Client: The target is thioredoxin from a Lentimicrobiaceae bacterium.

Target sequence: MKKIFVLVLTAIMLASCGGSKKEKSANNTQQENAVEDNTYVKSLDYKTFVKKVWDIERYPDSFAYQGKLPCIIDFYADWCGPCKKVAPIMEEMAQKYEDEIIVYKVNVDKEQKLPTIFKVRNIPTVFFFPTDGQPLSQVGALSKEEYENLINKHLIK

Starting minibinder: MDEEFERLIKEAKEAGLSKFDIYLIRNAYSNIPKYGGDKEALKKRQYEFVKEEIEKARKRRLQ

Structure prediction before any mutation:
């Protein structure tokens, strides 16, 4: 049976929709516990990039954006102090502009093809991909207000 | 305005970097922050990176 019927209120039991009294019922339903990803910024690897951003394997000679929404790609590493300041800003932007942009992140230590394709030397580097035109890169950590201005100027009309 | 950077761009084009590669290299250089960071260190790292990309491209053309 599909989970969408009544289970919407219980079987998110772990995922259960939080009906107040029901939380104590201790339904020990471990089997079909759906866990929703609560982060708004999505990890990106080469395979997903080819599918959602630019099919570089089919069109290697020129950049061709294929997403329906503009996107951001945050290139970072876990050891990068300034990157740790940018990450929460990107989560806030992804939440604030939900349905208007998509925000991705790329760990350069785990995904090395994308930094190579985009000539990323310094981190953080944040790329802004409008639906038409060339992407813009911004090197270094900026303030929240500066990132928001870039989003409004280059991604959202 | 940076004459050395423009020489590197010319070398990169001659070495066979694509128009998109050149665009990326220029865009990253142009958007190094003027304040708040070590602009000179970032600029030097970008120069060295471009030189490395030129050498890689030259090696590919010789094969």
């Amino acid at each position: 049976m599909k989970k969408i019927f009544v289970l919407v209120l219980t079987a998110i039991m772990l995922a259960s929709c939080g009906g107040s009294k029901k939380e104590k019922s201790a339904n020990n339903t471990q089997q079909e516990n759906a866990v929703e990803d609560n982060t708004y910024v999505k990890s990106l690897d080469y395979k997903t990039f080819v599918k959602k951003v630019w099919d570089i394997e089919r069109y290697p000679d020129s950049f061709a954006y294929q997403g329906k929404l503009p996107c951001i790609i945050d290139f970072y590493a876990d050891w990068c102090g300034p990157c740790k300041k940018v990450a929460p800003i990107m989560e806030e932007m992804a939440q604030k502009y939900e349905d208007e942009i998509i925000v991705y992140k790329v760990n350069v230590d785990k995904e090395q093809k994308l930094p190579t394709i985009f000539k990323v030397r310094n981190i953080p580097t944040v790329f802004f991909f409008p639906t038409d035109g060339q992407p813009l890169s911004q090197v270094g950590a900026l303030s929240k207000e500066e990132y928001e201005n870039l989003i409004n100027k280059h991604l959202i009309k | 305005m940076d004459e050395e950077f423009e020489r590197l761009i010319k070398e990169a084009k001659e070495a066979g970097l694509s128009k998109f590669d050149i665009y990326l290299i220029r865009n990253a250089y142009s958007n190094i922050p003027k304040y708040g960071g070590d602009k000179e260190a970032l600029k030097k790292r970008q120069y060295e990176f471009v030189k490395e990309e030129i050498e890689k491209a030259r090696k590919r053309r010789l094969q």

Consultant: However plausible they seem, the structures and binding effects here are all computed, not measured.

Client: How does the first candidate, D21G+E48L, compare with its parent, the starting binder?

Consultant: It ranks about the same, so the parent stays. D21, in the binder's second helix, rests against target K119, which glycine only grazes. Binder L24 and E53 also lose their packing against that lysine, at no evident net cost. Position 48, in the third helix, has no lasting contact with the target as glutamate or leucine.

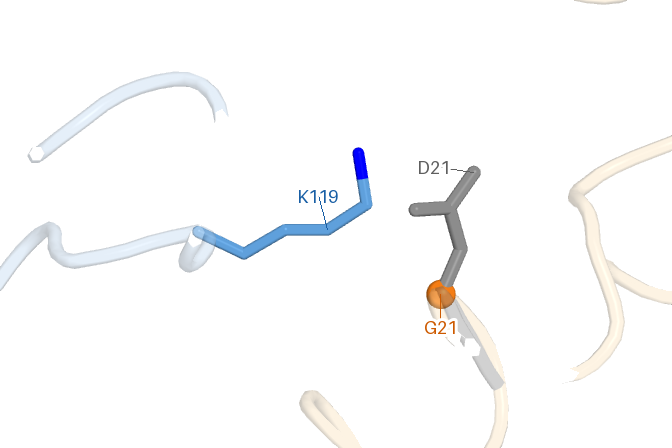
D21G beside target K119, with the old side chain in gray, the new in orange and the target in blue. Only one of the repeated predictions is pictured each time, with dashes for its possible hydrogen bonds; the description keeps to bonds found in a majority of the models.

Client: What about P33K?

Consultant: It is predicted to be tolerated, without a gain, and is not kept. P33 lies in the binder loop between the second and third helices and leans on target V139. Lysine finds no stable partner here, which suggests that the proline's contact is dispensable.

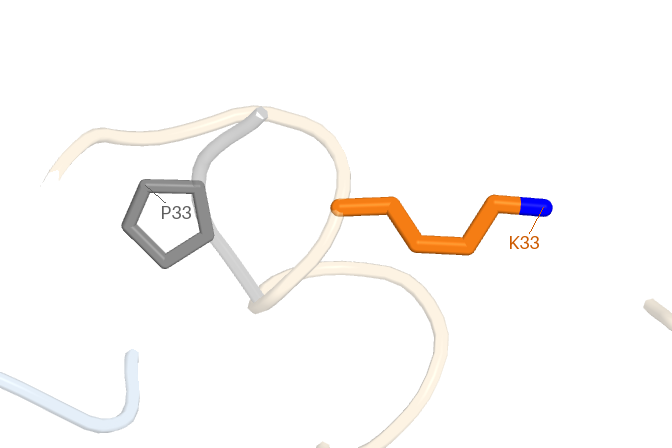
P33K, with the old binder laid onto the new pose and no target residue close enough to draw.

Client: And F49W+E52K?

Consultant: That candidate ranks far worse, and its placement on the target becomes uncertain. In the parent's third helix, F49 lies against target K119 and R121, while E52 forms a salt bridge with that arginine. Lysine would put like charges together, and tryptophan may be too bulky, but either swap could be responsible.

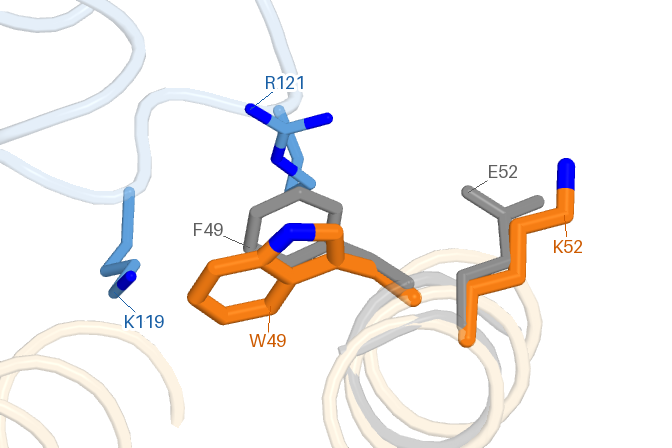
F49W+E52K with target K119 and R121.

Client: What does A28V do?

Consultant: The modelled interface deteriorates. The backbone of A28, in the binder's second helix, hydrogen-bonds to target S137, and valine loses that bond. Binder N31 also stops packing against target Q138, and binder L42 and R45 let go of target N122. New contacts from binder S18 and K19 to target D61 do not compensate. The branched side chain may disturb how the helix sits.

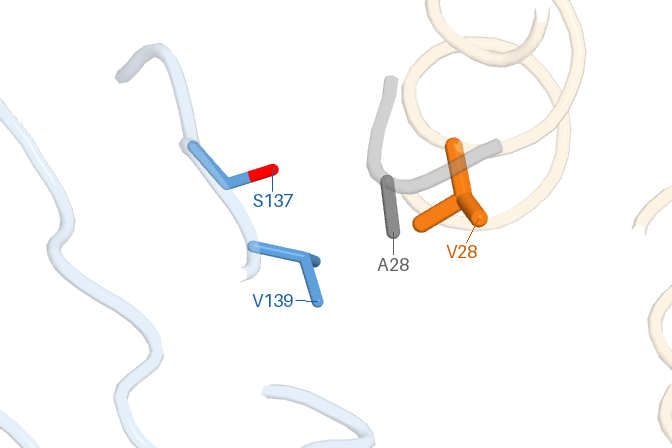
A28V with target S137 and V139.

Client: How does R45E+F49K fare?

Consultant: It is predicted to be severely damaging, leaving no reliable binding arrangement. In the parent's third helix, R45 hydrogen-bonds to target N122, and F49 covers target K119 and R121. Glutamate cannot donate a hydrogen bond as arginine does, and lysine brings positive charge toward two basic residues. Both are plausible causes, and this pair cannot separate them.

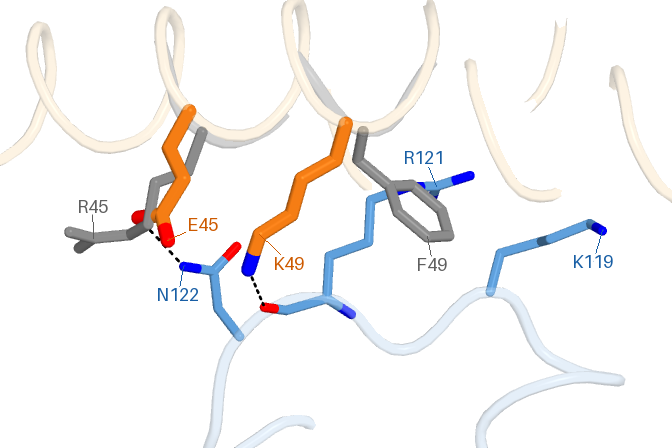
R45E+F49K with target K119, R121 and N122.

Client: What happens with N27Q?

Consultant: The ranking holds level, and the parent keeps N27. From the second helix, this asparagine touches target L136 and hydrogen-bonds to both the backbone and side chain of target S137. Glutamine, one carbon longer, retains only the L136 contact. The contacts do not explain why losing those bonds costs nothing apparent.

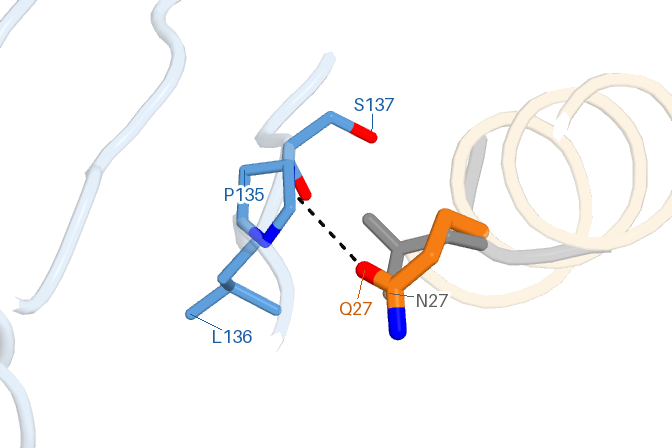
N27Q with target P135, L136 and S137.

Client: And A28W+E53W?

Consultant: This candidate underperforms in silico. Both tryptophans lie against target K119, but the salt bridge to it from E53, in the binder's third helix, is gone, as is the bond from binder position 28 to target S137. The binder shifts, its S18 and K19 reaching target D61. Meanwhile its D21 leaves target K119, and its N27 loses target L136 and the S137 backbone. Added bulk and lost charge may both contribute.

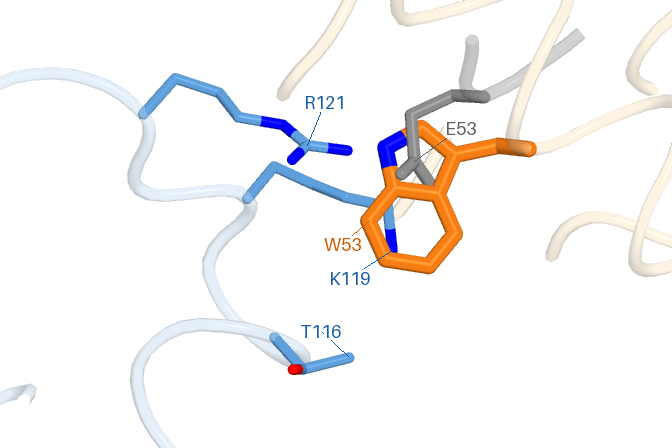
E53W with target T116, K119 and R121.

Client: What about L42H+E53W?

Consultant: The modelled interface deteriorates sharply, until the binder has no dependable position. In the parent's third helix, L42 sits against target N122. Histidine puts a polar ring there, while tryptophan again removes the charge partner of target K119. The recurrence of E53W casts suspicion on it without isolating it.

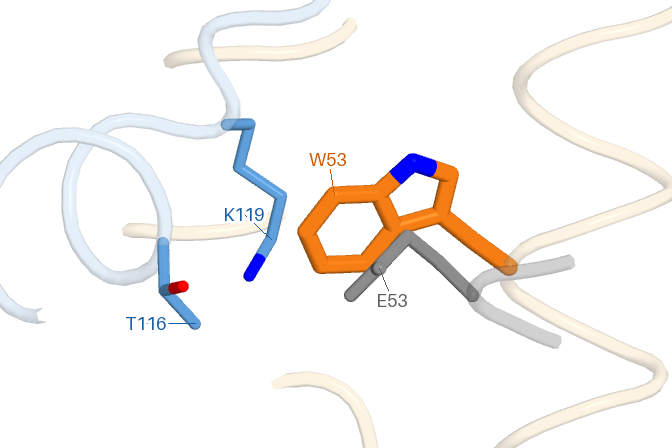
E53W with target T116 and K119.

Client: How does D21A compare?

Consultant: Predicted affinity is essentially unchanged, and the swap is not adopted. Alanine, like glycine earlier, only brushes target K119 where aspartate packs against it. This parent appears to need little from the side chain at position 21.

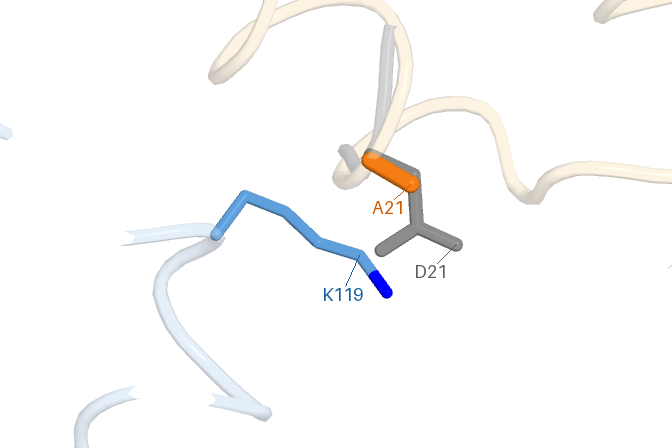
D21A with target K119.

Client: What comes of L42M+F49L?

Consultant: It ranks better and becomes the parent. Binder M42 keeps the packing against target N122 and adds a backbone hydrogen bond to it. Binder L49 still meets target K119 and R121, and binder R45 now lies against R121 too. Flexible methionine may fit more easily, and leucine may suit the carbon stems of those basic side chains while leaving more room than phenylalanine. The credit belongs to the pair.

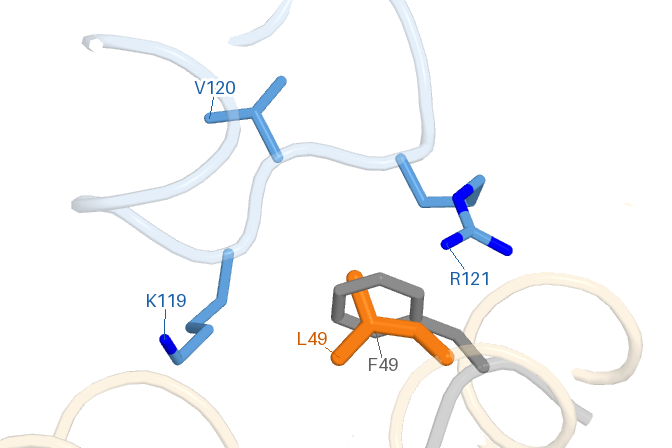
F49L with target K119, V120 and R121.

Client: And F20L+A28F on that parent?

Consultant: Predicted affinity is far lower, with no trustworthy model of the complex. F20, in the parent's second helix, nestles among target W54, F63, F118, Q134 and P135, an aromatic-rich patch that leucine may fill less well. Binder A28 only skims target S137 and V139, yet there may be no room for a ring. Neither swap can be blamed alone.

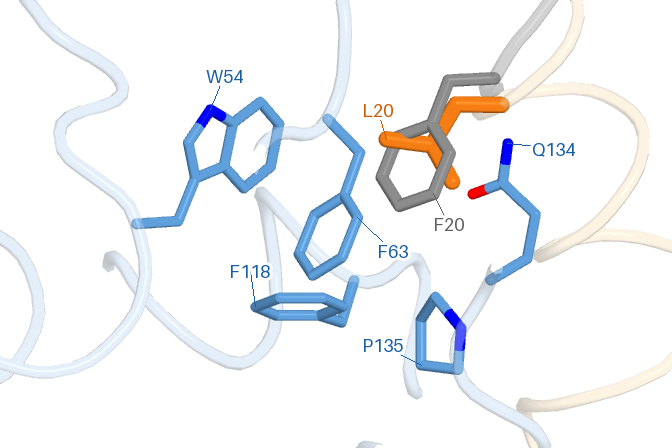
F20L, laid onto the earlier design's pose, with target W54, F63, F118, Q134 and P135.

Client: What does P33K do in the current parent?

Consultant: The modelled interface improves, and the swap is carried forward. Where proline now scarcely reaches target V139, binder K33 makes a backbone-to-backbone hydrogen bond with it and rests against target G140. Binder N31 gains its own backbone bond to V139, and binder M42 reaches G140.

Proline lacks a backbone NH and restricts the chain, so the benefit may come from freeing the backbone more than from adding charge. Since the same swap is neutral in the starting binder, it appears to depend on L42M+F49L.

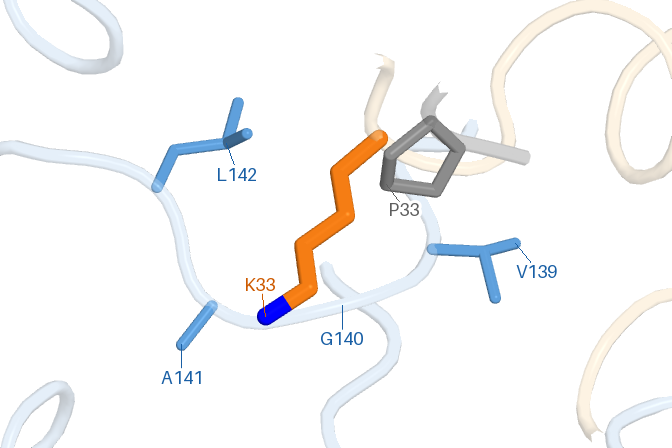
P33K with target V139, G140, A141 and L142.

Client: How about I25L+G37D?

Consultant: The pair is predicted to be advantageous, and both swaps join the parent. In the binder's second helix, I25 hardly reaches target K119, whereas leucine, branching farther from the backbone, settles against it. Binder loop position 37 has no persistent target contact before or after. The contacts point to I25L, though an effect of aspartate on loop shape or overall charge remains possible.

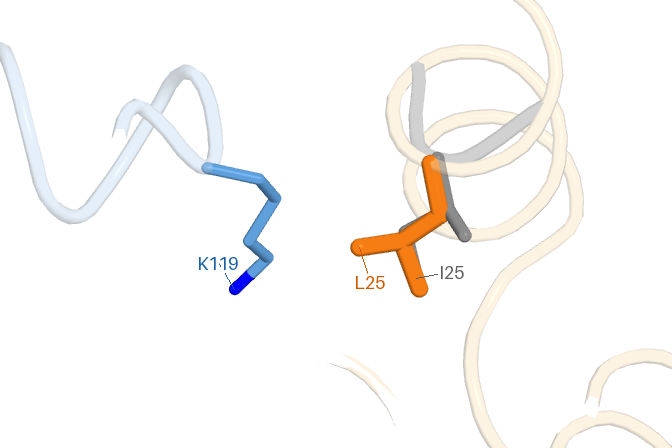
I25L with target K119.

Client: What is the result of L49V+E53D?

Consultant: It underperforms the parent in silico by a wide margin. Both swaps shorten side chains on the binder's third helix. V49 keeps target R121 but loses target K119, while D53 retains both the packing and the salt bridge with that lysine. Binder R45 even gains packing against target N122. These modest changes do not fully explain the drop; valine and aspartate also favor helices less than the residues they replace, which may contribute.

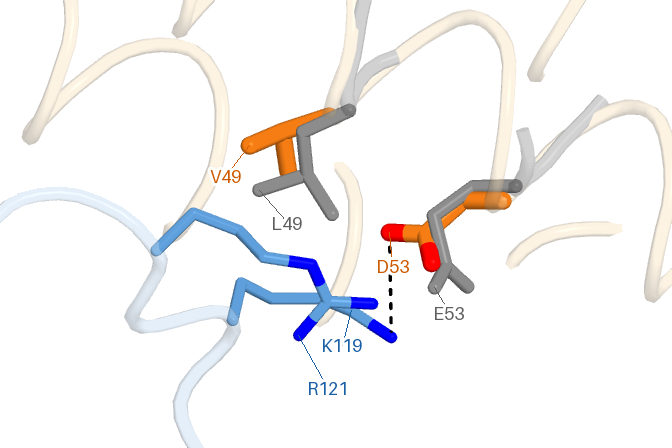
L49V+E53D with target K119 and R121.

Client: And R26Q?

Consultant: It is predicted to be tolerated but brings no advantage, so the parent stands. Neither arginine nor glutamine at this position in the second helix engages the target consistently, which probably explains why the charge can go.

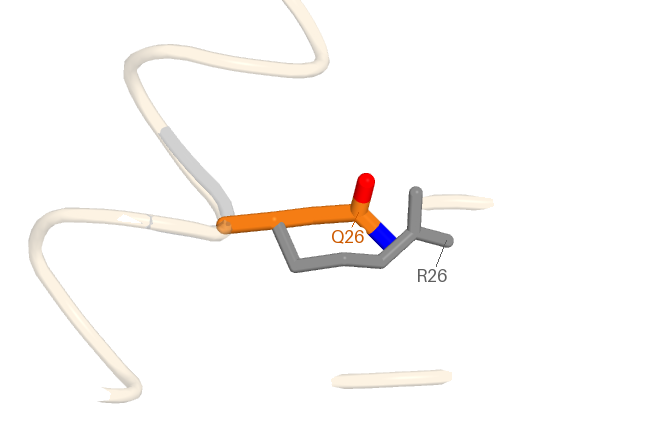
R26Q, with no target residue near enough to draw.

Client: How does S30N+L62A rank?

Consultant: About level with the parent, and neither swap is retained. Binder positions 30, in the second helix, and 62, near the end of the third, make no sustained target contact in either form. A neutral result fits their lack of a direct role.

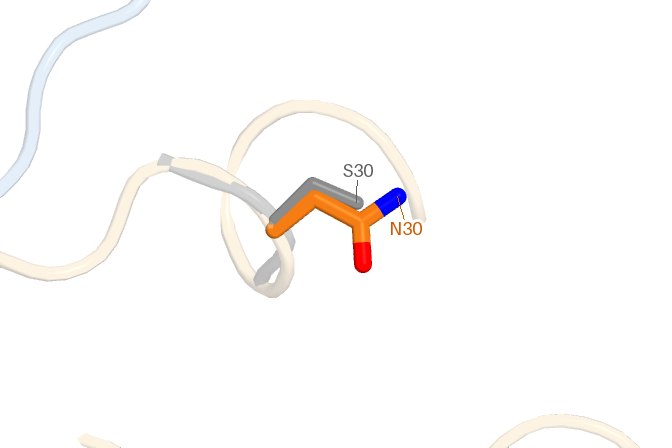
S30N, with no target residue within drawing range.

Client: What about E53N?

Consultant: Predicted affinity is much lower, and the binder can no longer be placed with confidence. In the parent, E53 lies along target K119 and forms a salt bridge with it. Asparagine is shorter and uncharged. This lone swap isolates position 53, and the lost charge pairing is a likely cause, although reach and helix stability may matter too.

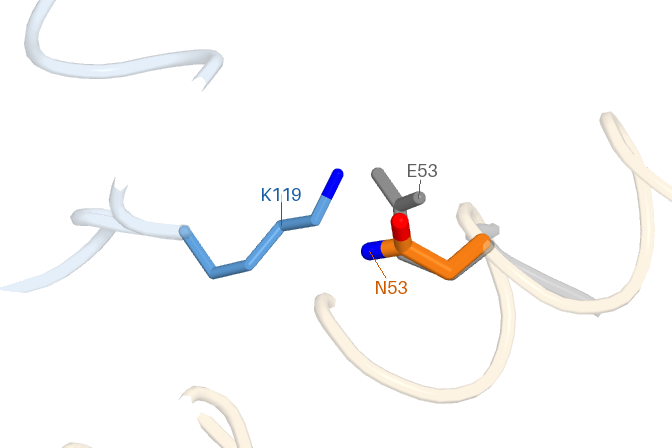
E53N, laid onto the earlier design's pose, with target K119.

Client: Which design comes out best overall?

Consultant: The one carrying I25L+P33K+G37D+L42M+F49L. It ranks far better than the start, and its interface is predicted with confidence.

Final sequence: MDEEFERLIKEAKEAGLSKFDIYLLRNAYSNIKKYGDDKEAMKKRQYELVKEEIEKARKRRLQ

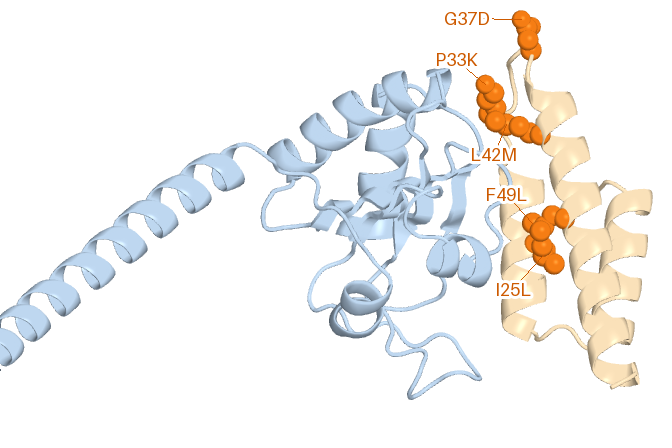
The whole final complex, with the target pale blue, the binder pale orange and the side chains that differ from the start as orange spheres.

Client: So what does this target want from a binder?

Consultant: The predictions favor a binder that engages three areas. At the target's aromatic patch, binder F20 meets target W54, F63 and F118, and binder L24 meets target F118 and F127. An aromatic ring and a hydrophobic neighbor look well suited, though no single swap tests either.

Around the target's basic K119 and R121, the predictions favor leucines at binder positions 25 and 49, with acidic residues nearby. Binder E53 pairs with K119 and has the clearest support, while binder E52 pairs with R121. Binder D21 also forms a salt bridge to K119 in the final design, although it is replaceable in the starting one. Alongside, binder M42 and R45 hold target N122.

Along target P135 to G140, the favored design hydrogen-bonds to exposed backbone through binder Y23, N27, N31 and K33. Position 27 tolerates glutamine, and lysine in place of proline at 33 helps once M42 and L49 are present. Binder positions 26, 30, 48 and 62 appear permissive.

The predictions argue against enlarging binder A28 or replacing E53. On the weaker evidence of paired swaps, they also disfavor tryptophan, lysine or valine at 49, histidine at 42, leucine at 20, and reversed charges at 45 or 52.